Side-chain substitutions in a nanobody modelled against an XRE family transcriptional regulator

The target is an XRE family transcriptional regulator from Eubacteriales, and the sequence used may represent one domain of the protein. The site is a surface of helices and adjoining loops that mixes hydrophobic and charged residues.

Target sequence: MKAKYIGERITELRLKMEVSEYQMSYDLGHNKNYIRAITSGRSLPSVTGLFDIIDYFGLTPSEFFDTDYWNDMSEDL

Starting nanobody sequence: QVQLQESGGGLVQAGGSLRLSCKASGITLSSFIMTWYRQAPGKERELVALINKLGITNTVDSVKGRFTISRDNVQNTVYLEMNNLKPEDTAVYYCNAARNPLREGYWGQGTQVTVSS

Predicted starting complex, target first:
Amino acid sequence: MKAKYIGERITELRLKMEVSEYQMSYDLGHNKNYIRAITSGRSLPSVTGLFDIIDYFGLTPSEFFDTDYWNDMSEDL
Amino acid sequence: QVQLQESGGGLVQAGGSLRLSCKASGITLSSFIMTWYRQAPGKERELVALINKLGITNTVDSVKGRFTISRDNVQNTVYLEMNNLKPEDTAVYYCNAARNPLREGYWGQGTQVTVSS
């Protein structure tokens, strides 16, 4: 569930920039399938890889995660 | 006050080249994602090229290999080099500065590019 957030957030942000998963993988210095593997749920980025992705979008880590998904979850806990 | 001023548009024959400039005041361009958009009459505004805060660039397929976006942080200016221009490139070109993809950002007033056949 939490891993799915990472893929979905990447897709949302990537589409706003109109960049393909292939091009984004290349821009980050990875093989062509890197982003697709993350967005499809087959893999997770390393911690360093996640920060590189967040930087690619020009966000802080807090901005990447600042959505109702997490705020609603903490209210349930 | 934030201002973005586009310049360098004009009339050019097909196959020709132009360089658009977008000079900013009131912001530091390296802290923004800079994007060129264009809007032809009767069409929606479309993204053409962007440069992110890290200096990584992306151009849409229709202009890939012909248009190049770049940024000069000393002059606080972003450029669009347009080569091998075609009549379908005719549009008003707009510069946009946004802190990230979640923000609307600031818009320039646009510069007209007209490509005659």

Residues are numbered sequentially along each chain, not by an antibody convention. All structures are computed, and every effect comes from comparing predicted interfaces rather than from measurement.

The helical part of the site comprises target R9, L13, K16, M17, D27, D55, Y56, F57 and E63, while E18, V19, G58 and L59 lie in loops. The starting nanobody meets it with CDR2, CDR3 and framework residue L47. Each candidate carries one substitution in the binder and is compared with the best design so far, initially the starting sequence.

The first candidate carries L54→K in CDR2, where the leucine only grazes target D55 and Y56. Predicted affinity falls sharply. The model finds no reliable placement for the variant, so its contacts cannot be read. A lysine might be expected to pair with the nearby aspartate, but the result suggests that a compact, uncharged side chain suits this position better.

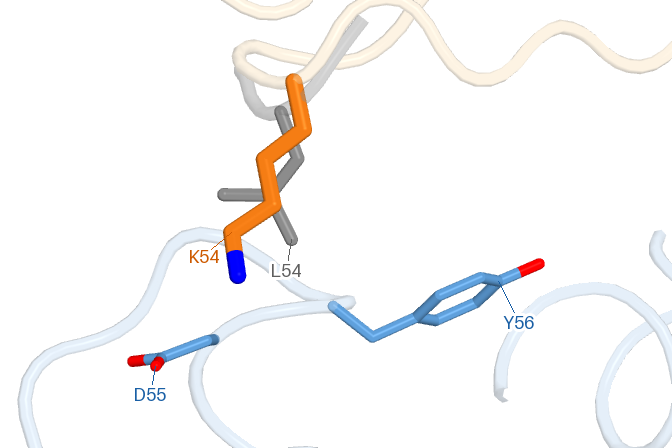
L54→K beside target D55 and Y56, with the old side chain in gray, the new one in orange and target residues in blue. In every panel, a dashed line is a polar contact in that particular model; the text counts only contacts that most of the models share.

N58→Y replaces a CDR2 asparagine that rests against target V19. The substitution is predicted to impair binding severely, and the complex no longer has a dependable modelled arrangement. The aromatic ring may be too bulky for the space beside this target loop.

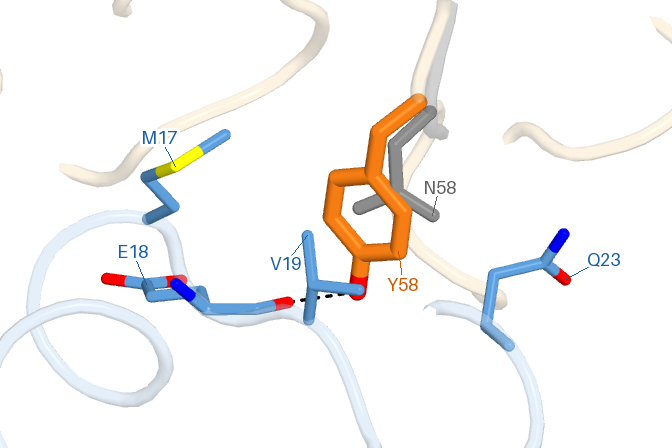
N58→Y with target M17, E18, V19 and Q23.

Also in CDR2, I56→Y changes an isoleucine that lies against target D27 and Y56 (both chains have an interface residue numbered 56). Predicted affinity rises. The new tyrosine keeps both neighbours and adds a hydrogen bond to the backbone of D27. The gain could come from that bond or from the broad ring meeting the target's own tyrosine, and this candidate alone cannot separate the two. The substitution is carried forward.

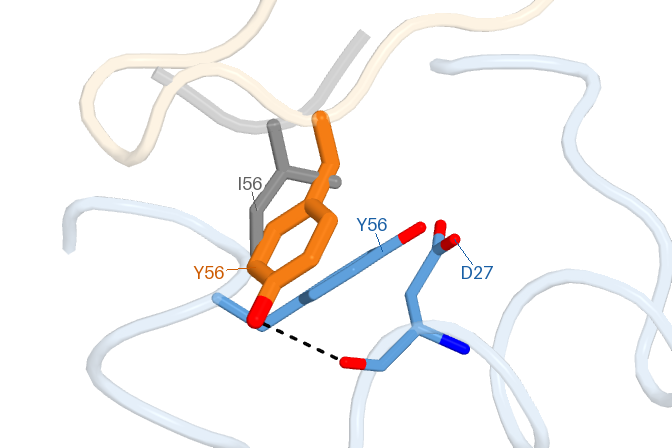
I56→Y with target D27 and Y56.

In CDR3, P101→I replaces a proline that, in the best design so far, contacts target L13, K16, M17 and F57. The change is predicted to destabilize the complex strongly. Isoleucine retains K16 and M17 but loses the hydrophobic L13 and F57, while binder N100 picks up a contact with target G58. Proline restricts the backbone, and it probably holds the loop in a shape that fits this patch.

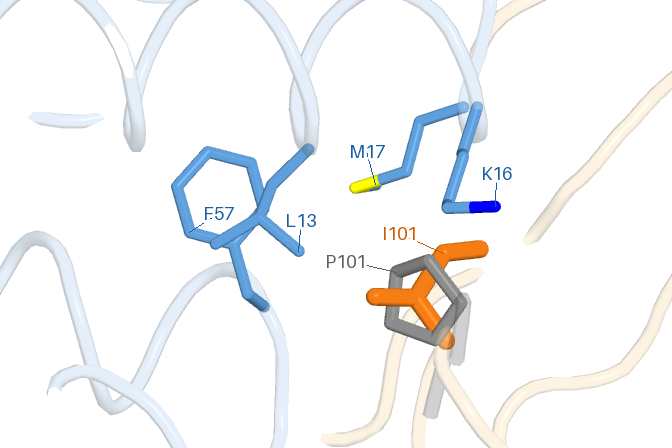
P101→I with target L13, K16, M17 and F57.

Y56→F removes the hydroxyl from the binder tyrosine, which lies against target D27 and Y56 and bonds to the D27 backbone. Predicted affinity is essentially unchanged. Phenylalanine touches the same residues without the hydrogen bond, and binder P101 slips away from target L13. The ring, more than the hydroxyl, therefore seems to account for the advantage over isoleucine. Tyrosine stays in the design.

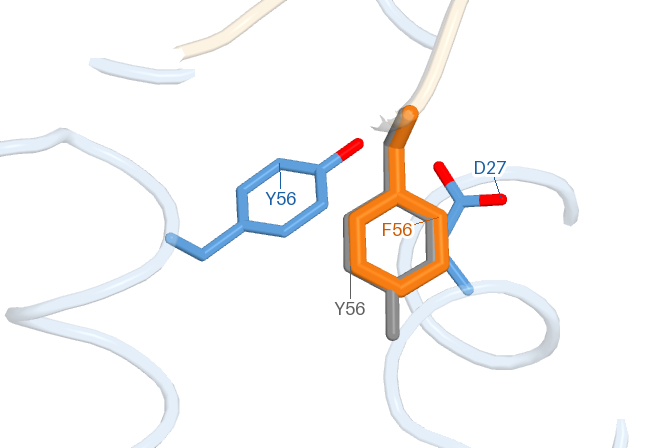
Y56→F with target D27 and Y56.

The next candidate has N52→M, at a CDR2 asparagine that forms a hydrogen bond with the backbone of target Y56. This substitution is predicted to stabilize the complex. Methionine gives up the bond and settles against target M17 and Y56, and binder I33 also comes into contact with M17. A flexible, nonpolar chain that covers these hydrophobic residues is apparently worth more than the polar link it replaces. M52 joins Y56 in the best design so far.

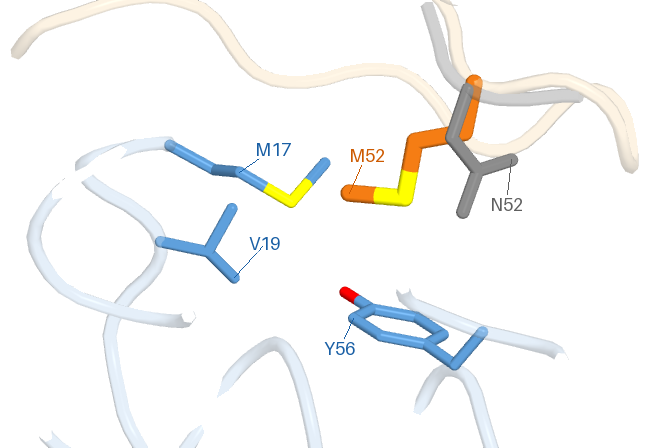
N52→M with target M17, V19 and Y56.

R103→A shortens a CDR3 arginine that has no persistent contact with the target. Predicted binding stays about level. Alanine also makes no lasting contact, and binder I33 loses its hold on target M17 without evident cost. The long, charged side chain seems to contribute little, but removing it brings no gain, so arginine is kept.

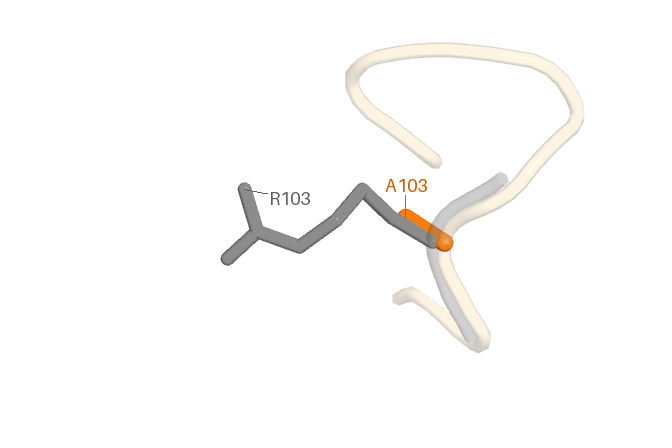
R103→A, with no target residue near enough to be drawn.

E104→G alters the neighbouring CDR3 glutamate, which likewise has no regular partner on the target. Here predicted affinity falls steeply, and the model cannot position the nanobody with confidence. Direct contacts do not explain the loss. Glycine may make the loop too flexible, or the glutamate may support its shape from within the binder.

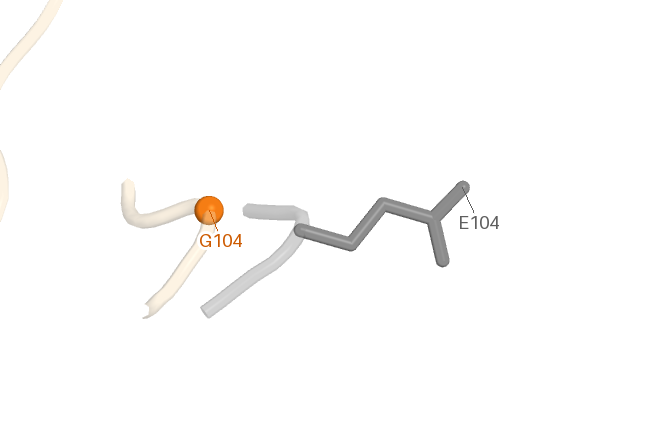
E104→G, with no target residue near enough to be drawn.

L102→R changes a CDR3 leucine that sits among target R9, L13, K16 and L59. A large destabilization of the complex is predicted, and no trustworthy binding geometry emerges. Leucine suits the two target leucines and the nonpolar stems of the basic residues. Arginine would probably push a charge into that hydrophobic surface, close to the like charges of R9 and K16.

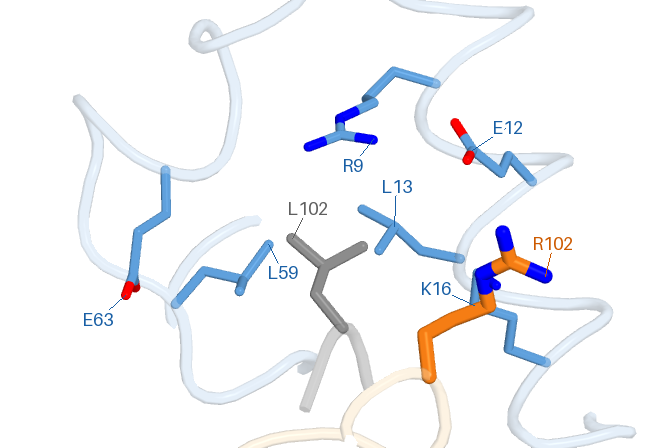
L102→R, overlaid on the earlier design's pose, with target R9, E12, L13, K16, L59 and E63.

In CDR1, I33→L exchanges an isoleucine touching target M17 for its isomer. The substitution is predicted to improve binding. Leucine touches the same methionine, and binder P101 loses contact with target L13, so the contacts offer no clear explanation. Moving the branch point farther from the backbone may simply allow a more comfortable fit. The best design so far now carries L33, M52 and Y56.

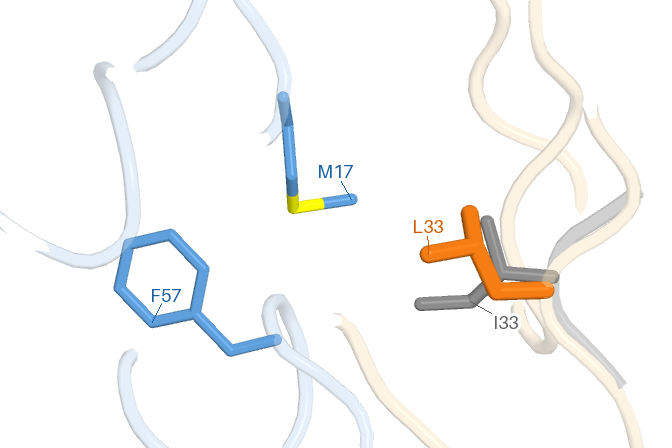
I33→L with target M17 and F57.

L54→D introduces an acidic residue where the binder leucine now rests on target D55. Predicted affinity drops by a wide margin. The aspartate makes no sustained contact with the target, and adjacent binder K53 no longer presses against target G58. Repulsion from D55 is plausible, but since lysine also fared poorly, the loss of leucine's nonpolar surface probably matters too.

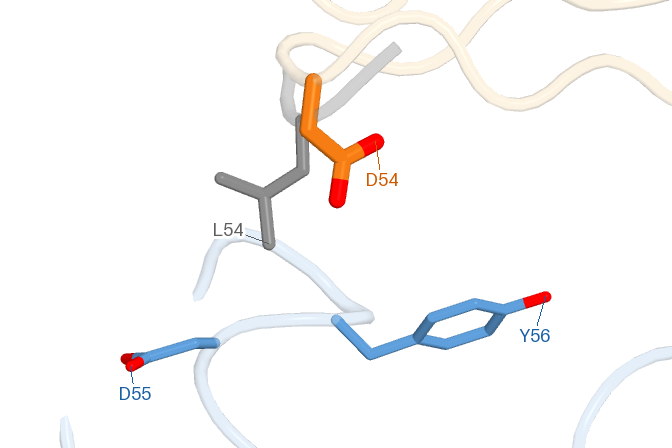
L54→D with target D55 and Y56.

L54→Q puts a neutral, polar side chain in place of the same leucine next to target D55. It is predicted to impair binding, though less than the aspartate. Glutamine forms a hydrogen bond to the D55 backbone in place of the leucine's packing. The bond evidently does not make up for the exchange, perhaps because a polar group must shed water to form it.

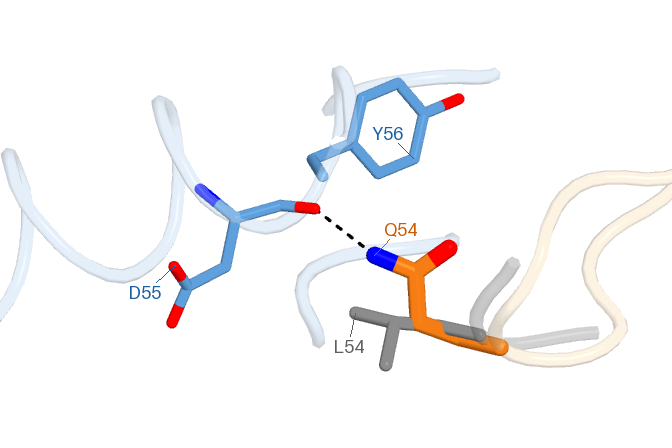
L54→Q with target D55 and Y56.

With L54→Y, the leucine that contacts target D55 becomes a larger, aromatic residue. The complex is predicted to be greatly destabilized. Tyrosine still touches D55, but binder K53 loses both its packing against target G58 and its hydrogen bond to that residue's backbone. The ring probably displaces this stretch of CDR2, so the cost appears at the neighbouring position.

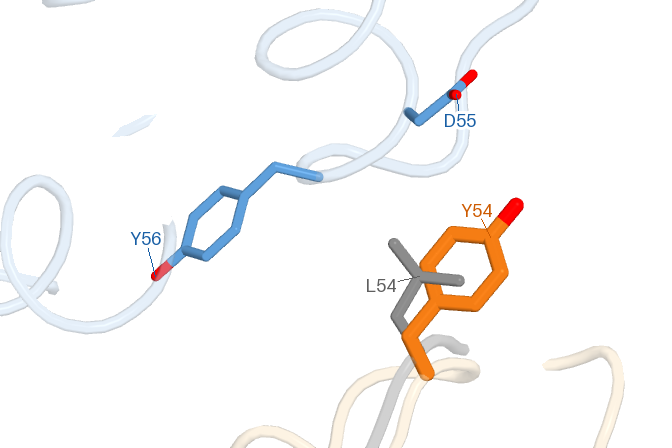
L54→Y with target D55 and Y56.

N58→L replaces the binder asparagine that contacts target V19 and, in the best design so far, also bonds to the backbone of target E18. Predicted affinity falls. Leucine preserves the V19 contact but has no side-chain group that can form the hydrogen bond. Together with the tyrosine result, this suggests that the position favors a small polar residue able to reach the loop's backbone.

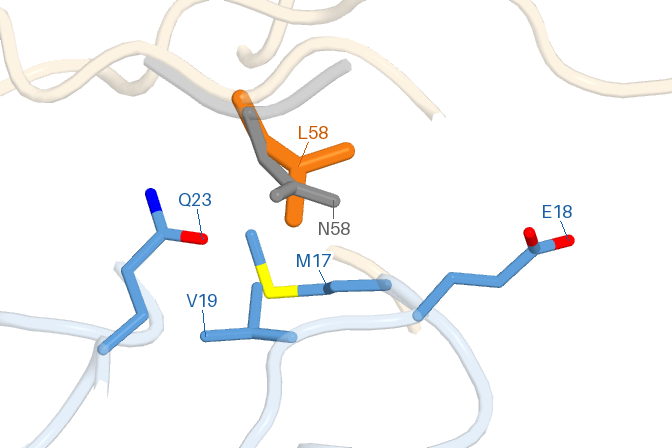
N58→L with target M17, E18, V19 and Q23.

Y56→N substitutes a small amide for the binder tyrosine, which spans target D27 and Y56 and bonds to the D27 backbone. The prediction is for impaired binding. Asparagine touches only D27 and makes no hydrogen bond there. Because phenylalanine managed without that bond, losing contact with the target tyrosine is the likelier cause.

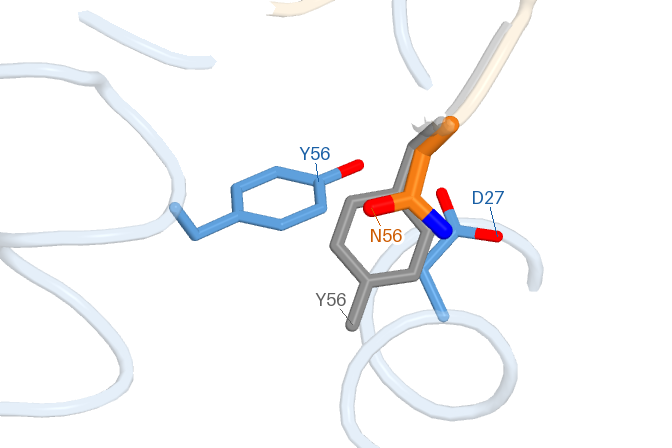
Y56→N with target D27 and Y56.

Y56→R places a long, basic side chain at the same binder position, where tyrosine meets target D27 and Y56. Predicted affinity falls markedly. Arginine keeps both the contact and the backbone hydrogen bond with D27, but it leaves target Y56, and binder L54 separates from target D55. Satisfying D27 is evidently not enough, which again points to the value of an aromatic ring against the target tyrosine.

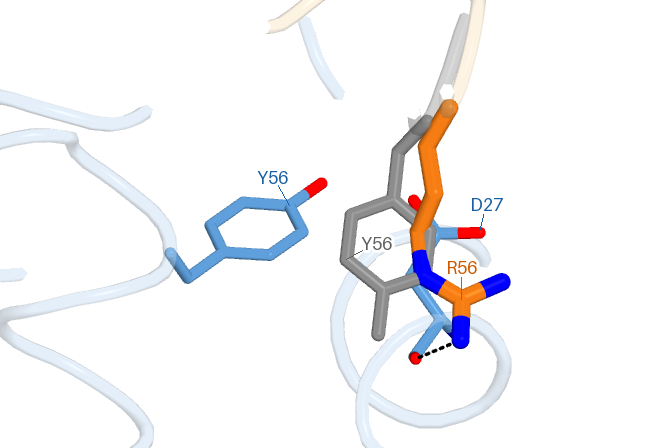
Y56→R with target D27 and Y56.

L54→I changes only the branching of the binder leucine beside target D55. The substitution is predicted to destabilize the complex. Isoleucine contacts target Y56 instead of D55. Since its size and hydrophobicity match those of leucine, shape appears to matter at this position as well as chemistry.

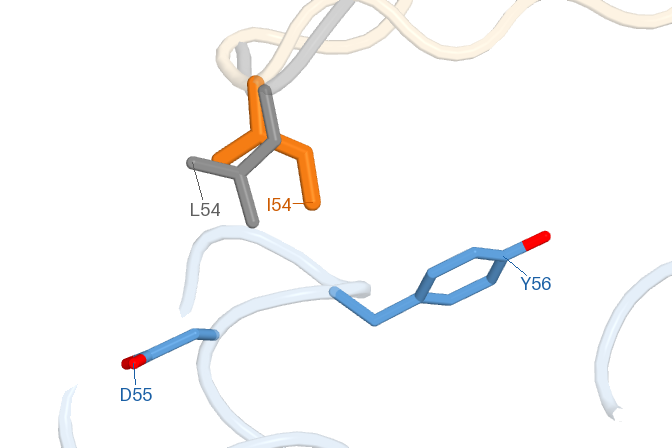
L54→I with target D55 and Y56.

L50→W enlarges a CDR2 leucine that lies against target M17. Predicted affinity falls. Tryptophan contacts target M17, V19 and Y56 and bonds to the M17 backbone, and the surrounding interface rearranges. Binder M52 moves from target Y56 to F57, binder V60 takes over from L47 at target E18, and binder N100 gains a hydrogen bond to target E63, while binder Y56 loses its bond to D27. The large ring probably makes its contacts by shifting residues that were already well placed.

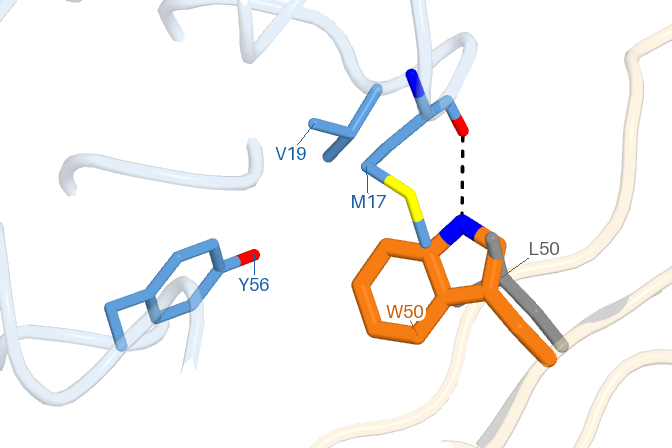
L50→W with target M17, V19 and Y56.

The best design overall combines I33→L, N52→M and I56→Y. Its predicted binding is much better than that of the starting nanobody, and its interface is modelled with confidence.

Final sequence: QVQLQESGGGLVQAGGSLRLSCKASGITLSSFLMTWYRQAPGKERELVALIMKLGYTNTVDSVKGRFTISRDNVQNTVYLEMNNLKPEDTAVYYCNAARNPLREGYWGQGTQVTVSS

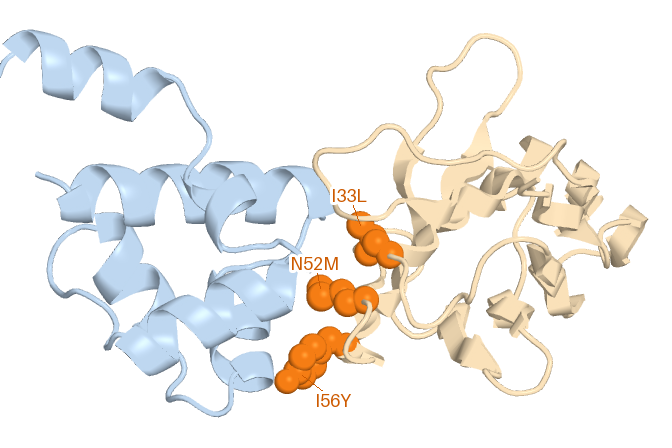
The whole final complex, with the target in pale blue, the binder in pale orange and side chains that differ from the start as orange spheres.

For this target, the predictions favor a close-fitting, largely nonpolar surface around target M17 and Y56. Binder L33, L47, L50, M52 and P101 gather around M17, with leucine preferred to isoleucine at 33 and to tryptophan at 50, and methionine preferred to asparagine at 52. Binder position 56 calls for an aromatic ring, tyrosine or phenylalanine, across target D27 and Y56. Leucine outperforms every alternative tried at binder position 54, beside the K53 link to target G58, and a small polar asparagine suits binder position 58, by the target E18 backbone. In CDR3, the predictions favor keeping P101, keeping the hydrophobic L102 against target L13 and L59, and retaining E104, whereas R103 tolerates alanine.

The changes to avoid are charged side chains at binder positions 54, 56 and 102, bulky rings at 50, 54 and 58, and glycine at 104. Hydrogen bonds gained at the expense of well-fitted packing are not predicted to help.